# Mutating a nanobody against a Niabella M15 family metallopeptidase

The surface this nanobody covers lies mostly near the C-terminus of its target, an M15 family metallopeptidase from Niabella. It spans helices, loops and a bit of strand, with the target's N-terminus at one edge, and it mixes nonpolar side chains with charged ones.

Target sequence: MTDNEVLAIYGSPGNTNNFTQILAPFPLVIAWDKNVLVQKLTCHKKIAQPLLNVLKDLLSTYGKKRLRELHIDYYGGLYNLRKMRGSATRWSRHSWAIAIDLDPERNLLREDHTTARFARSEYKPMIDIFYRHGFVGYGPEQDYDWMHFEIGI

Starting nanobody (VHH, 125 residues): QVQLVESGGGSVQAGGSLRLSCAASGKISTMSVLGWFRQAPGKEREGVAALKRFIRKTYYADSVKGRFTVSLDNAKNTVYLQMNSLKPEDTALYYCAAAGYVLGDVLDVDKYDYWGQGTQVTVSA

Computed backbone of the complex, before any changes:
Amino acid sequence: MTDNEVLAIYGSPGNTNNFTQILAPFPLVIAWDKNVLVQKLTCHKKIAQPLLNVLKDLLSTYGKKRLRELHIDYYGGLYNLRKMRGSATRWSRHSWAIAIDLDPERNLLREDHTTARFARSEYKPMIDIFYRHGFVGYGPEQDYDWMHFEIGI
Amino acid sequence: QVQLVESGGGSVQAGGSLRLSCAASGKISTMSVLGWFRQAPGKEREGVAALKRFIRKTYYADSVKGRFTVSLDNAKNTVYLQMNSLKPEDTALYYCAAAGYVLGDVLDVDKYDYWGQGTQVTVSA
Repeated sequence: MTDNEVLAIYGSPGNTNNFTQILAPFPLVIAWDKNVLVQKLTCHKKIAQPLLNVLKDLLSTYGKKRLRELHIDYYGGLYNLRKMRGSATRWSRHSWAIAIDLDPERNLLREDHTTARFARSEYKPMIDIFYRHGFVGYGPEQDYDWMHFEIGI
Repeated sequence: QVQLVESGGGSVQAGGSLRLSCAASGKISTMSVLGWFRQAPGKEREGVAALKRFIRKTYYADSVKGRFTVSLDNAKNTVYLQMNSLKPEDTALYYCAAAGYVLGDVLDVDKYDYWGQGTQVTVSA
């Protein structure tokens, strides 16, 4: 989606009136504070059900033990009102609460498919689950920022 | 399931133009990559053009760059291939194809999961 399409569908960035909370079917580890778990996630109302469906399918596909082993349950953020890195004018898609980051430590911003963890074959089911529910990943699309998944419809 | 139906093939003299259409239906909203492929008699199927729809990036085989343009009408879920300055060497059965995503070469025939039936393009000298 273009930024204009996002504005038309999801409204203004940072407008918390458009947000809701979902209860994840498993706790996630906060990637920047690994002693903290989160299960209530704030997201745009329009992606609440698709995102919940992703999380349910991740749990049913991998199970809790395997999610932890693969670090898929490492939460890197969802809502964050900010500009895109390197831009004074473009809002990050996190500003609409329509994007989720997973496992940033093993999927650094500039890593490509040769080093990013999520590019490995054991993560193909996870990527397929996101795409099945209308999300896209920056990794598969652009081969950088493999942590990032956002609504693509 | 995704269904792809090509149209717009036919016969044209060298130097002419044709526009192929590919109507997509089913669960196409999750398909990140849409591509055009062709197979000439006695040759293997080869990539012609592709589009990554979510980032709106286009890719072309060297043999068609500057002559062919791939585009998408999101409202109609229709992919077009505008073919200009056609040559007899462009004679082939043209296929539309779709994939959820493609890592690496987007013109690689083995990367695509869904295919149309093909439409014939014949370019006479």

Numbering is sequential along each chain rather than by an antibody scheme. All structures and binding outcomes here are computed, not measured.

In the starting model, the nanobody's CDR1 lies by target Tyr131 and Arg132, and its Ser32 hydrogen-bonds to target Glu141. CDR2 covers target Val136, Glu141 and Gln142, while its Arg56 forms a salt bridge with target Glu5. CDR3 meets target Ile127, Tyr131, Pro140 and Trp146. Each variant is compared with its parent sequence, the best design up to that point.

## Phenylalanine 54 to leucine

Binder Phe54, in CDR2, rests against target Val136 and shares a backbone hydrogen bond with target Met1. Leucine is predicted to diminish binding. The variant cannot be placed reliably on the target, so it is only an inference that the flat ring fits better.

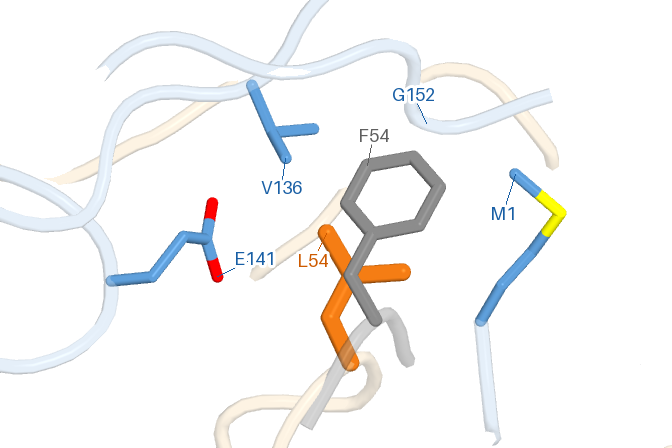
Phenylalanine 54 (gray) to leucine (orange), with target Met1, Val136, Glu141 and Gly152 in blue. These views use one predicted model apiece and draw its polar contacts as dashes; the text follows the consensus of the predictions, so the two can differ.

## Lysine 52 to arginine

Also in CDR2, Lys52 donates a hydrogen bond to the backbone of target Glu141. Arginine comes out about level in the prediction, and lysine stays. The new side chain bonds to the backbone of target Pro140 instead, while binder Tyr101 loses touch with that proline. Either long, positive donor seems to serve.

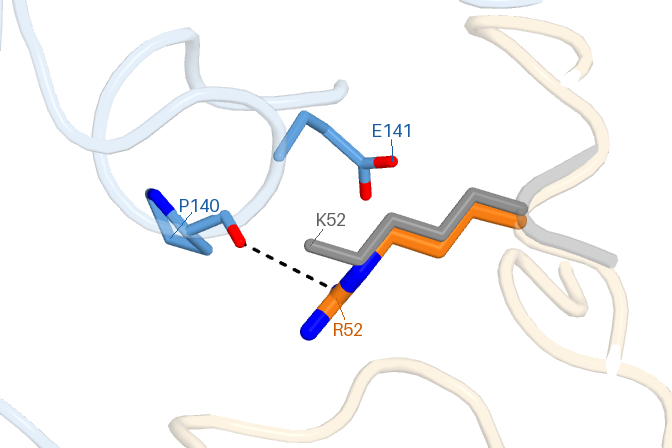
Lysine 52 to arginine, with target Pro140 and Glu141.

## Isoleucine 55 to threonine

Ile55 of CDR2 lies against target Glu141 and Gln142. The threonine variant scores below the parent sequence. Its position on the target is uncertain, but a smaller, more polar side chain may cover the carbon stems of those residues less well.

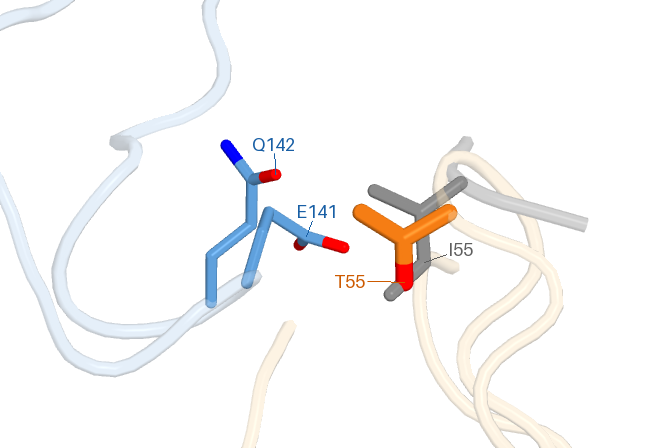
Isoleucine 55 to threonine, with target Glu141 and Gln142.

## Phenylalanine 54 to isoleucine

This mutation puts a branched side chain in place of the binder ring that touches target Val136. It is expected to reduce affinity, and no dependable complex emerges. Together with leucine, it suggests that hydrophobicity alone cannot replace the ring's size and shape.

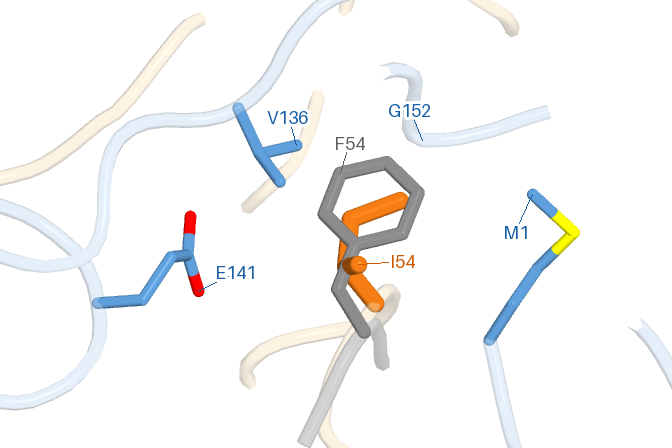
Phenylalanine 54 to isoleucine, with target Met1, Val136, Glu141 and Gly152.

## Tyrosine 101 to glutamate

In CDR3, Tyr101 nestles among target Ile127, Tyr131 and Pro140. Glutamate comes out far behind in the prediction, with no trustworthy placement. A likely reason is that a charge would have to shed water to enter this largely nonpolar site.

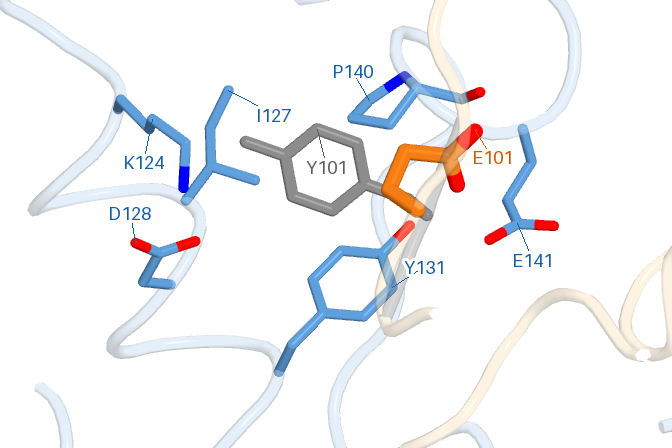
Tyrosine 101 to glutamate, overlaid on the parent's pose, with target Lys124, Ile127, Asp128, Tyr131, Pro140 and Glu141.

## Lysine 52 to aspartate

Here the charge is reversed on the binder residue that bonds to target Glu141's backbone. The mutation is expected to hurt badly. The bound arrangement is unresolved, but aspartate is short, cannot donate that hydrogen bond, and may be repelled by the glutamate.

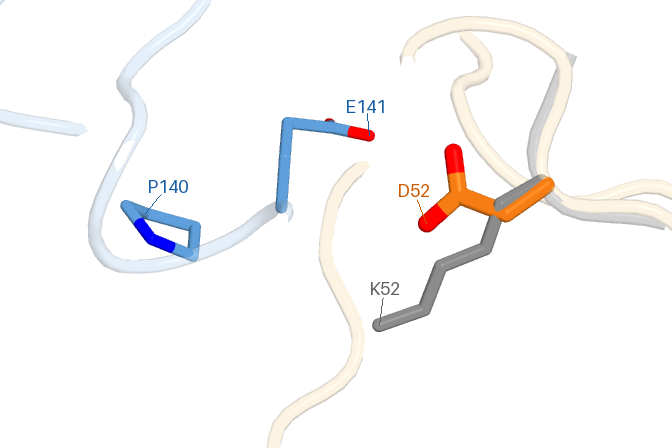
Lysine 52 to aspartate, overlaid on the parent's pose, with target Pro140 and Glu141.

## Serine 29 to asparagine

Ser29, in CDR1, only grazes target Ile153. Asparagine is predicted to boost binding and joins the parent sequence. Asn29 has no lasting target contact itself. Elsewhere, binder Phe54 gains contact with target Gly152, and binder Leu103 loses target Trp146. These shifts do not clearly explain the gain.

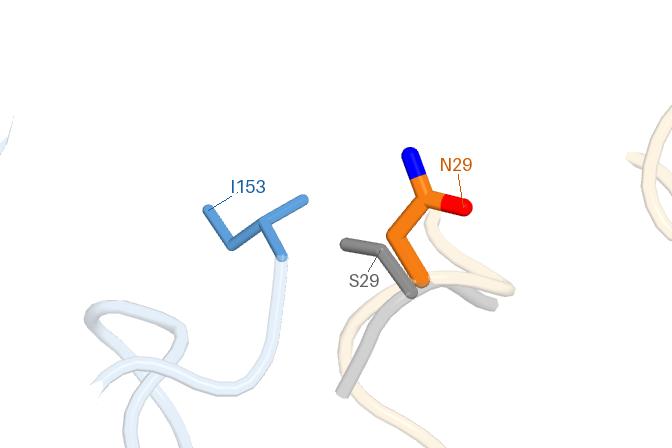
Serine 29 to asparagine, with target Ile153.

## Tyrosine 101 to methionine

In the new parent sequence, binder Tyr101 touches target Ile127, Asp128, Tyr131 and Pro140, and hydrogen-bonds to Asp128. Methionine scores below it. Met101 keeps the nonpolar partners and reaches target Lys124, and binder Leu103 regains target Trp146, but the Asp128 interactions disappear. Methionine apparently replaces some of the ring's packing, with nothing to stand in for the hydroxyl.

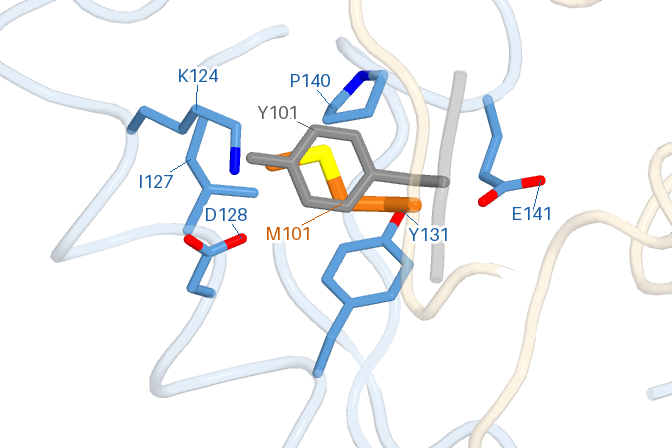
Tyrosine 101 to methionine, with target Lys124, Ile127, Asp128, Tyr131, Pro140 and Glu141.

## Threonine 30 to tyrosine

Thr30 of CDR1 is in only faint contact with target Tyr131 and Arg132. Tyrosine is expected to enhance affinity greatly and is carried forward alongside Asn29.

Tyr30 lies across target Arg132, His133, Gly134 and Ile153, where a helix ends beside the C-terminus. Binder Phe54 also picks up target Glu141, and binder Tyr101 gains a hydrogen bond to target Lys124. The ring probably covers surface that threonine cannot reach, and may settle the other loops as it does so.

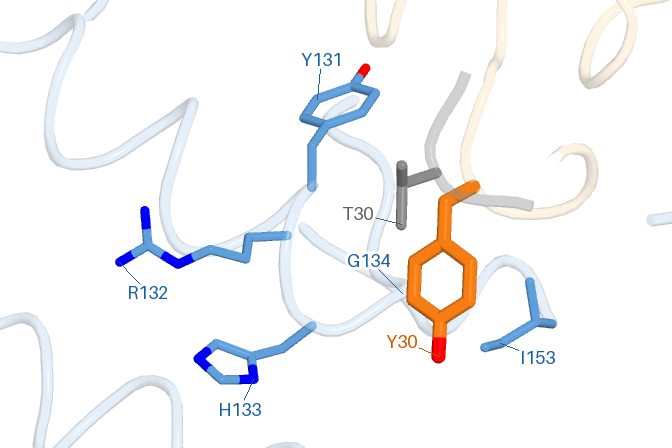
Threonine 30 to tyrosine, with target Tyr131, Arg132, His133, Gly134 and Ile153.

## Tyrosine 30 to aspartate

Aspartate replaces the binder ring that spans target Arg132, His133, Gly134 and Ile153. This variant scores far below the parent sequence. Asp30 merely brushes target Tyr131 and Arg132, and binder Tyr101 loses its bond to target Lys124 and its hold on Asp128. No salt bridge to Arg132 appears, so coverage seems to matter more here than opposite charge.

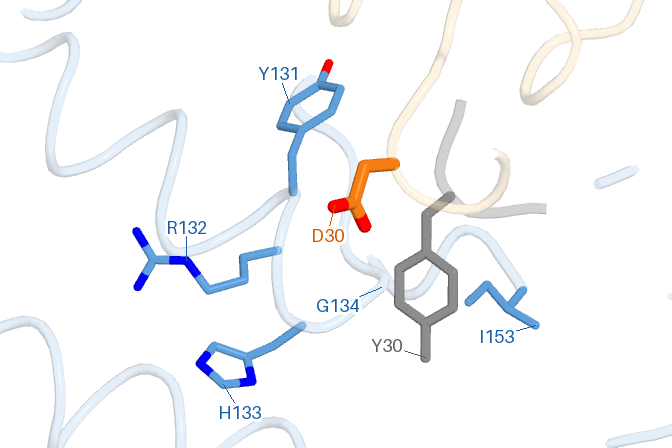
Tyrosine 30 to aspartate, with target Tyr131, Arg132, His133, Gly134 and Ile153.

## Lysine 52 to proline

Binder Lys52 now hydrogen-bonds to the backbones of target Pro140 and Glu141. Proline is predicted to diminish binding sharply, and the model finds no convincing fit. Proline has no donor to offer and may also distort CDR2.

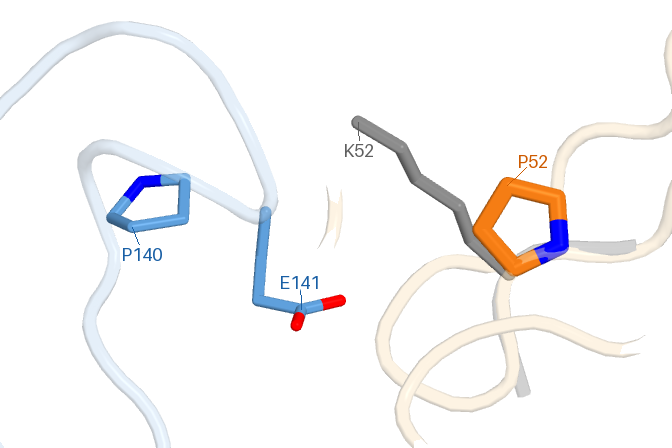
Lysine 52 to proline, overlaid on the parent's pose, with target Pro140 and Glu141.

## Tyrosine 101 to lysine

Binder Tyr101 bonds to target Lys124 and Asp128 while sitting among Ile127, Tyr131 and Pro140. With lysine, the design falls far behind in the prediction, and its docking is uncertain. Since both charges fare worse than their parents by a wide margin, the site probably needs an uncharged, bulky side chain.

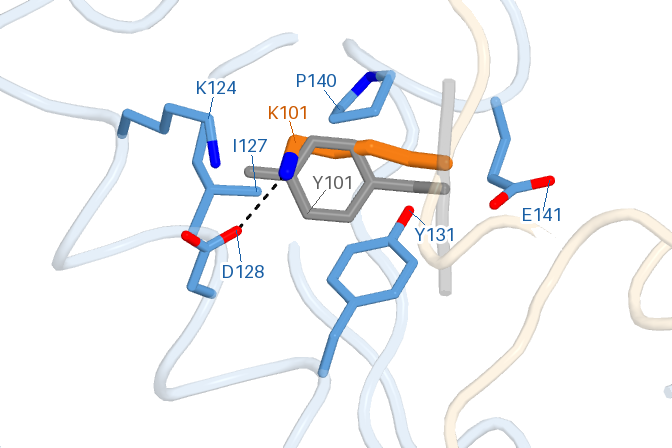
Tyrosine 101 to lysine, with target Lys124, Ile127, Asp128, Tyr131, Pro140 and Glu141.

## Lysine 52 to histidine

Histidine takes the place of the binder lysine that reaches the target backbone at Pro140 and Glu141. It is expected to reduce affinity substantially. There is no reliable geometry to inspect, but histidine is shorter and mostly neutral, so it may be unable to make the same bonds.

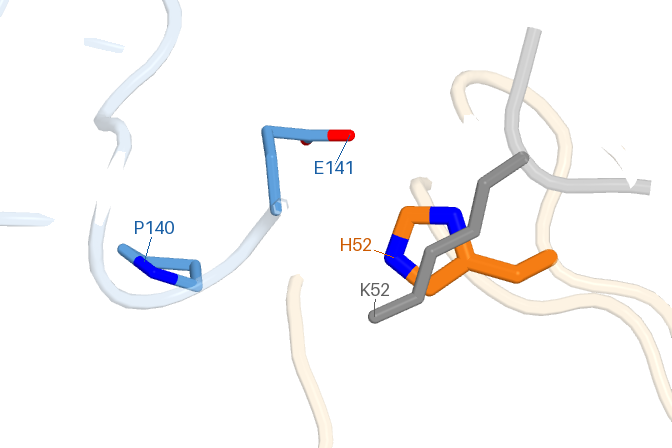
Lysine 52 to histidine, with target Pro140 and Glu141.

## Tyrosine 30 to glycine

This mutation removes the binder side chain covering target Arg132 through Gly134 and Ile153. It is expected to hurt a great deal. Gly30 scarcely meets target Tyr131. Binder Phe54 recovers its backbone bond to target Met1 but leaves Glu141, and binder Tyr101 loses its bonds to target Lys124 and Asp128. As with aspartate, losing the ring appears to loosen CDR3's grip too.

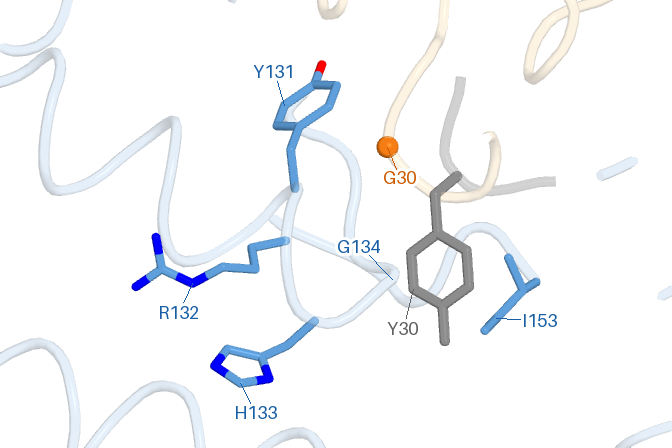
Tyrosine 30 to glycine, with target Tyr131, Arg132, His133, Gly134 and Ile153.

## Lysine 52 to tyrosine

An aromatic residue replaces binder Lys52, the donor to target Pro140 and Glu141. The variant scores far below the parent sequence. Tyr52 leans on Glu141 but makes neither backbone bond, which suggests that packing cannot substitute for a flexible, positive donor.

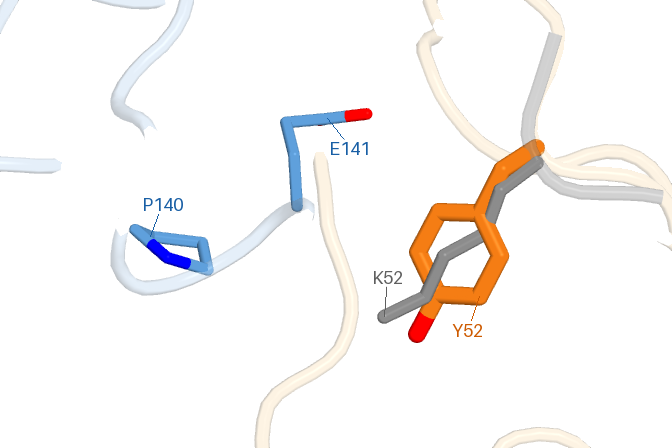
Lysine 52 to tyrosine, with target Pro140 and Glu141.

## Valine 102 to leucine

Val102, in CDR3, has only marginal contact with target Pro140. Leucine comes out behind in the prediction. Its contact with the proline is just as marginal, so the interface offers no explanation.

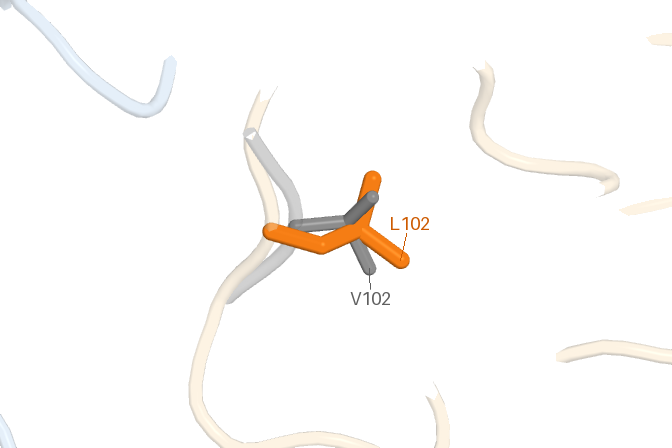
Valine 102 to leucine, with no target residue near enough to draw.

## Glycine 100 to leucine

Gly100 of CDR3 just skims target Tyr131. Leucine is expected to help, and it enters the parent sequence with Asn29 and Tyr30. Leu100 presses against Tyr131, probably burying nonpolar surface that glycine leaves uncovered.

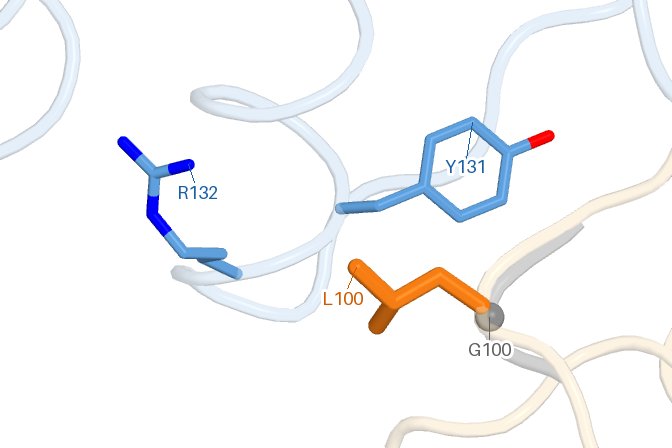
Glycine 100 to leucine, with target Tyr131 and Arg132.

## Tyrosine 30 to tryptophan

A larger ring replaces binder Tyr30 over target Arg132, His133, Gly134 and Ile153. Tryptophan is predicted to diminish binding, so tyrosine stays. Trp30 touches Arg132 and Ile153 and hydrogen-bonds to the Arg132 backbone, but gives up His133 and Gly134. The salt bridge from binder Arg56 to target Glu5 also goes. The bulkier ring may match this surface less well and shift the nanobody.

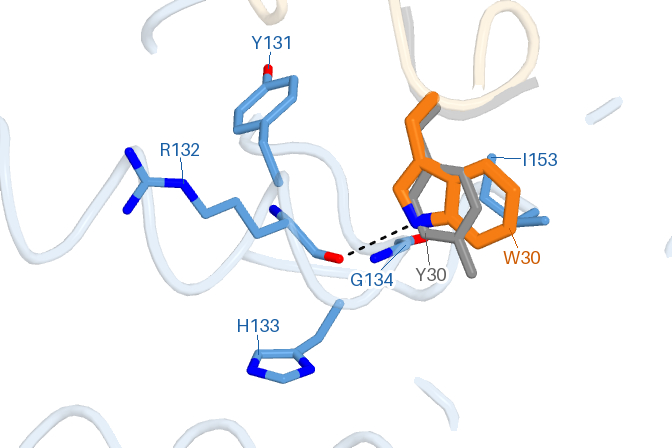
Tyrosine 30 to tryptophan, with target Tyr131, Arg132, His133, Gly134 and Ile153.

## The resulting design and what the target favors

The best design combines serine 29 to asparagine, threonine 30 to tyrosine and glycine 100 to leucine. It comes out far ahead of the start in the prediction, and its interface is modelled with confidence.

Final sequence: QVQLVESGGGSVQAGGSLRLSCAASGKINYMSVLGWFRQAPGKEREGVAALKRFIRKTYYADSVKGRFTVSLDNAKNTVYLQMNSLKPEDTALYYCAAALYVLGDVLDVDKYDYWGQGTQVTVSA

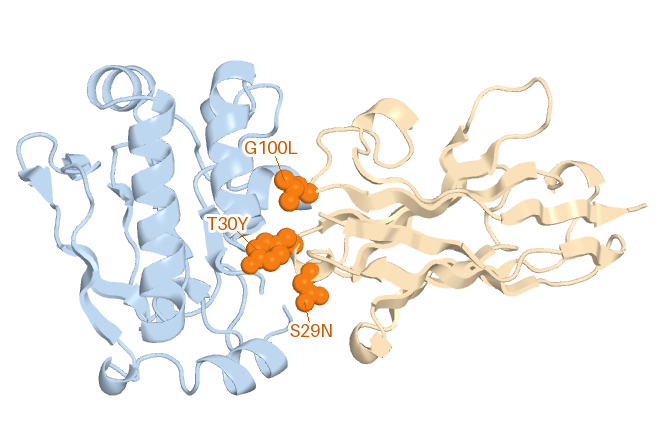
The whole final complex, with the target pale blue, the binder pale orange, and binder Asn29, Tyr30 and Leu100 as orange spheres.

The predictions favor an interface built around binder positions 30, 52 and 101. Tyrosine at 30 covers the patch formed by target Arg132, His133, Gly134 and Ile153. Position 52 calls for a long, positive donor, lysine or arginine, to reach the target backbone around Pro140 and Glu141. Tyrosine at 101 supplies both a ring for target Ile127, Tyr131 and Pro140 and hydrogen bonds to Lys124 and Asp128.

Around these, the predictions prefer the binder's aromatic Phe54 over target Val136, its nonpolar Ile55 against target Glu141 and Gln142, and its Leu100 on target Tyr131. Binder Asn29 and Val102 are preferred for unclear reasons, while Ser32, Arg56 and Leu103 make contacts that no mutation tests.

The changes to avoid, by these predictions, are small side chains at 30, a charge at 101, and acidic, aromatic or proline replacements at 52. Smaller penalties come with tryptophan at 30, leucine or isoleucine at 54, threonine at 55, methionine at 101 and leucine at 102.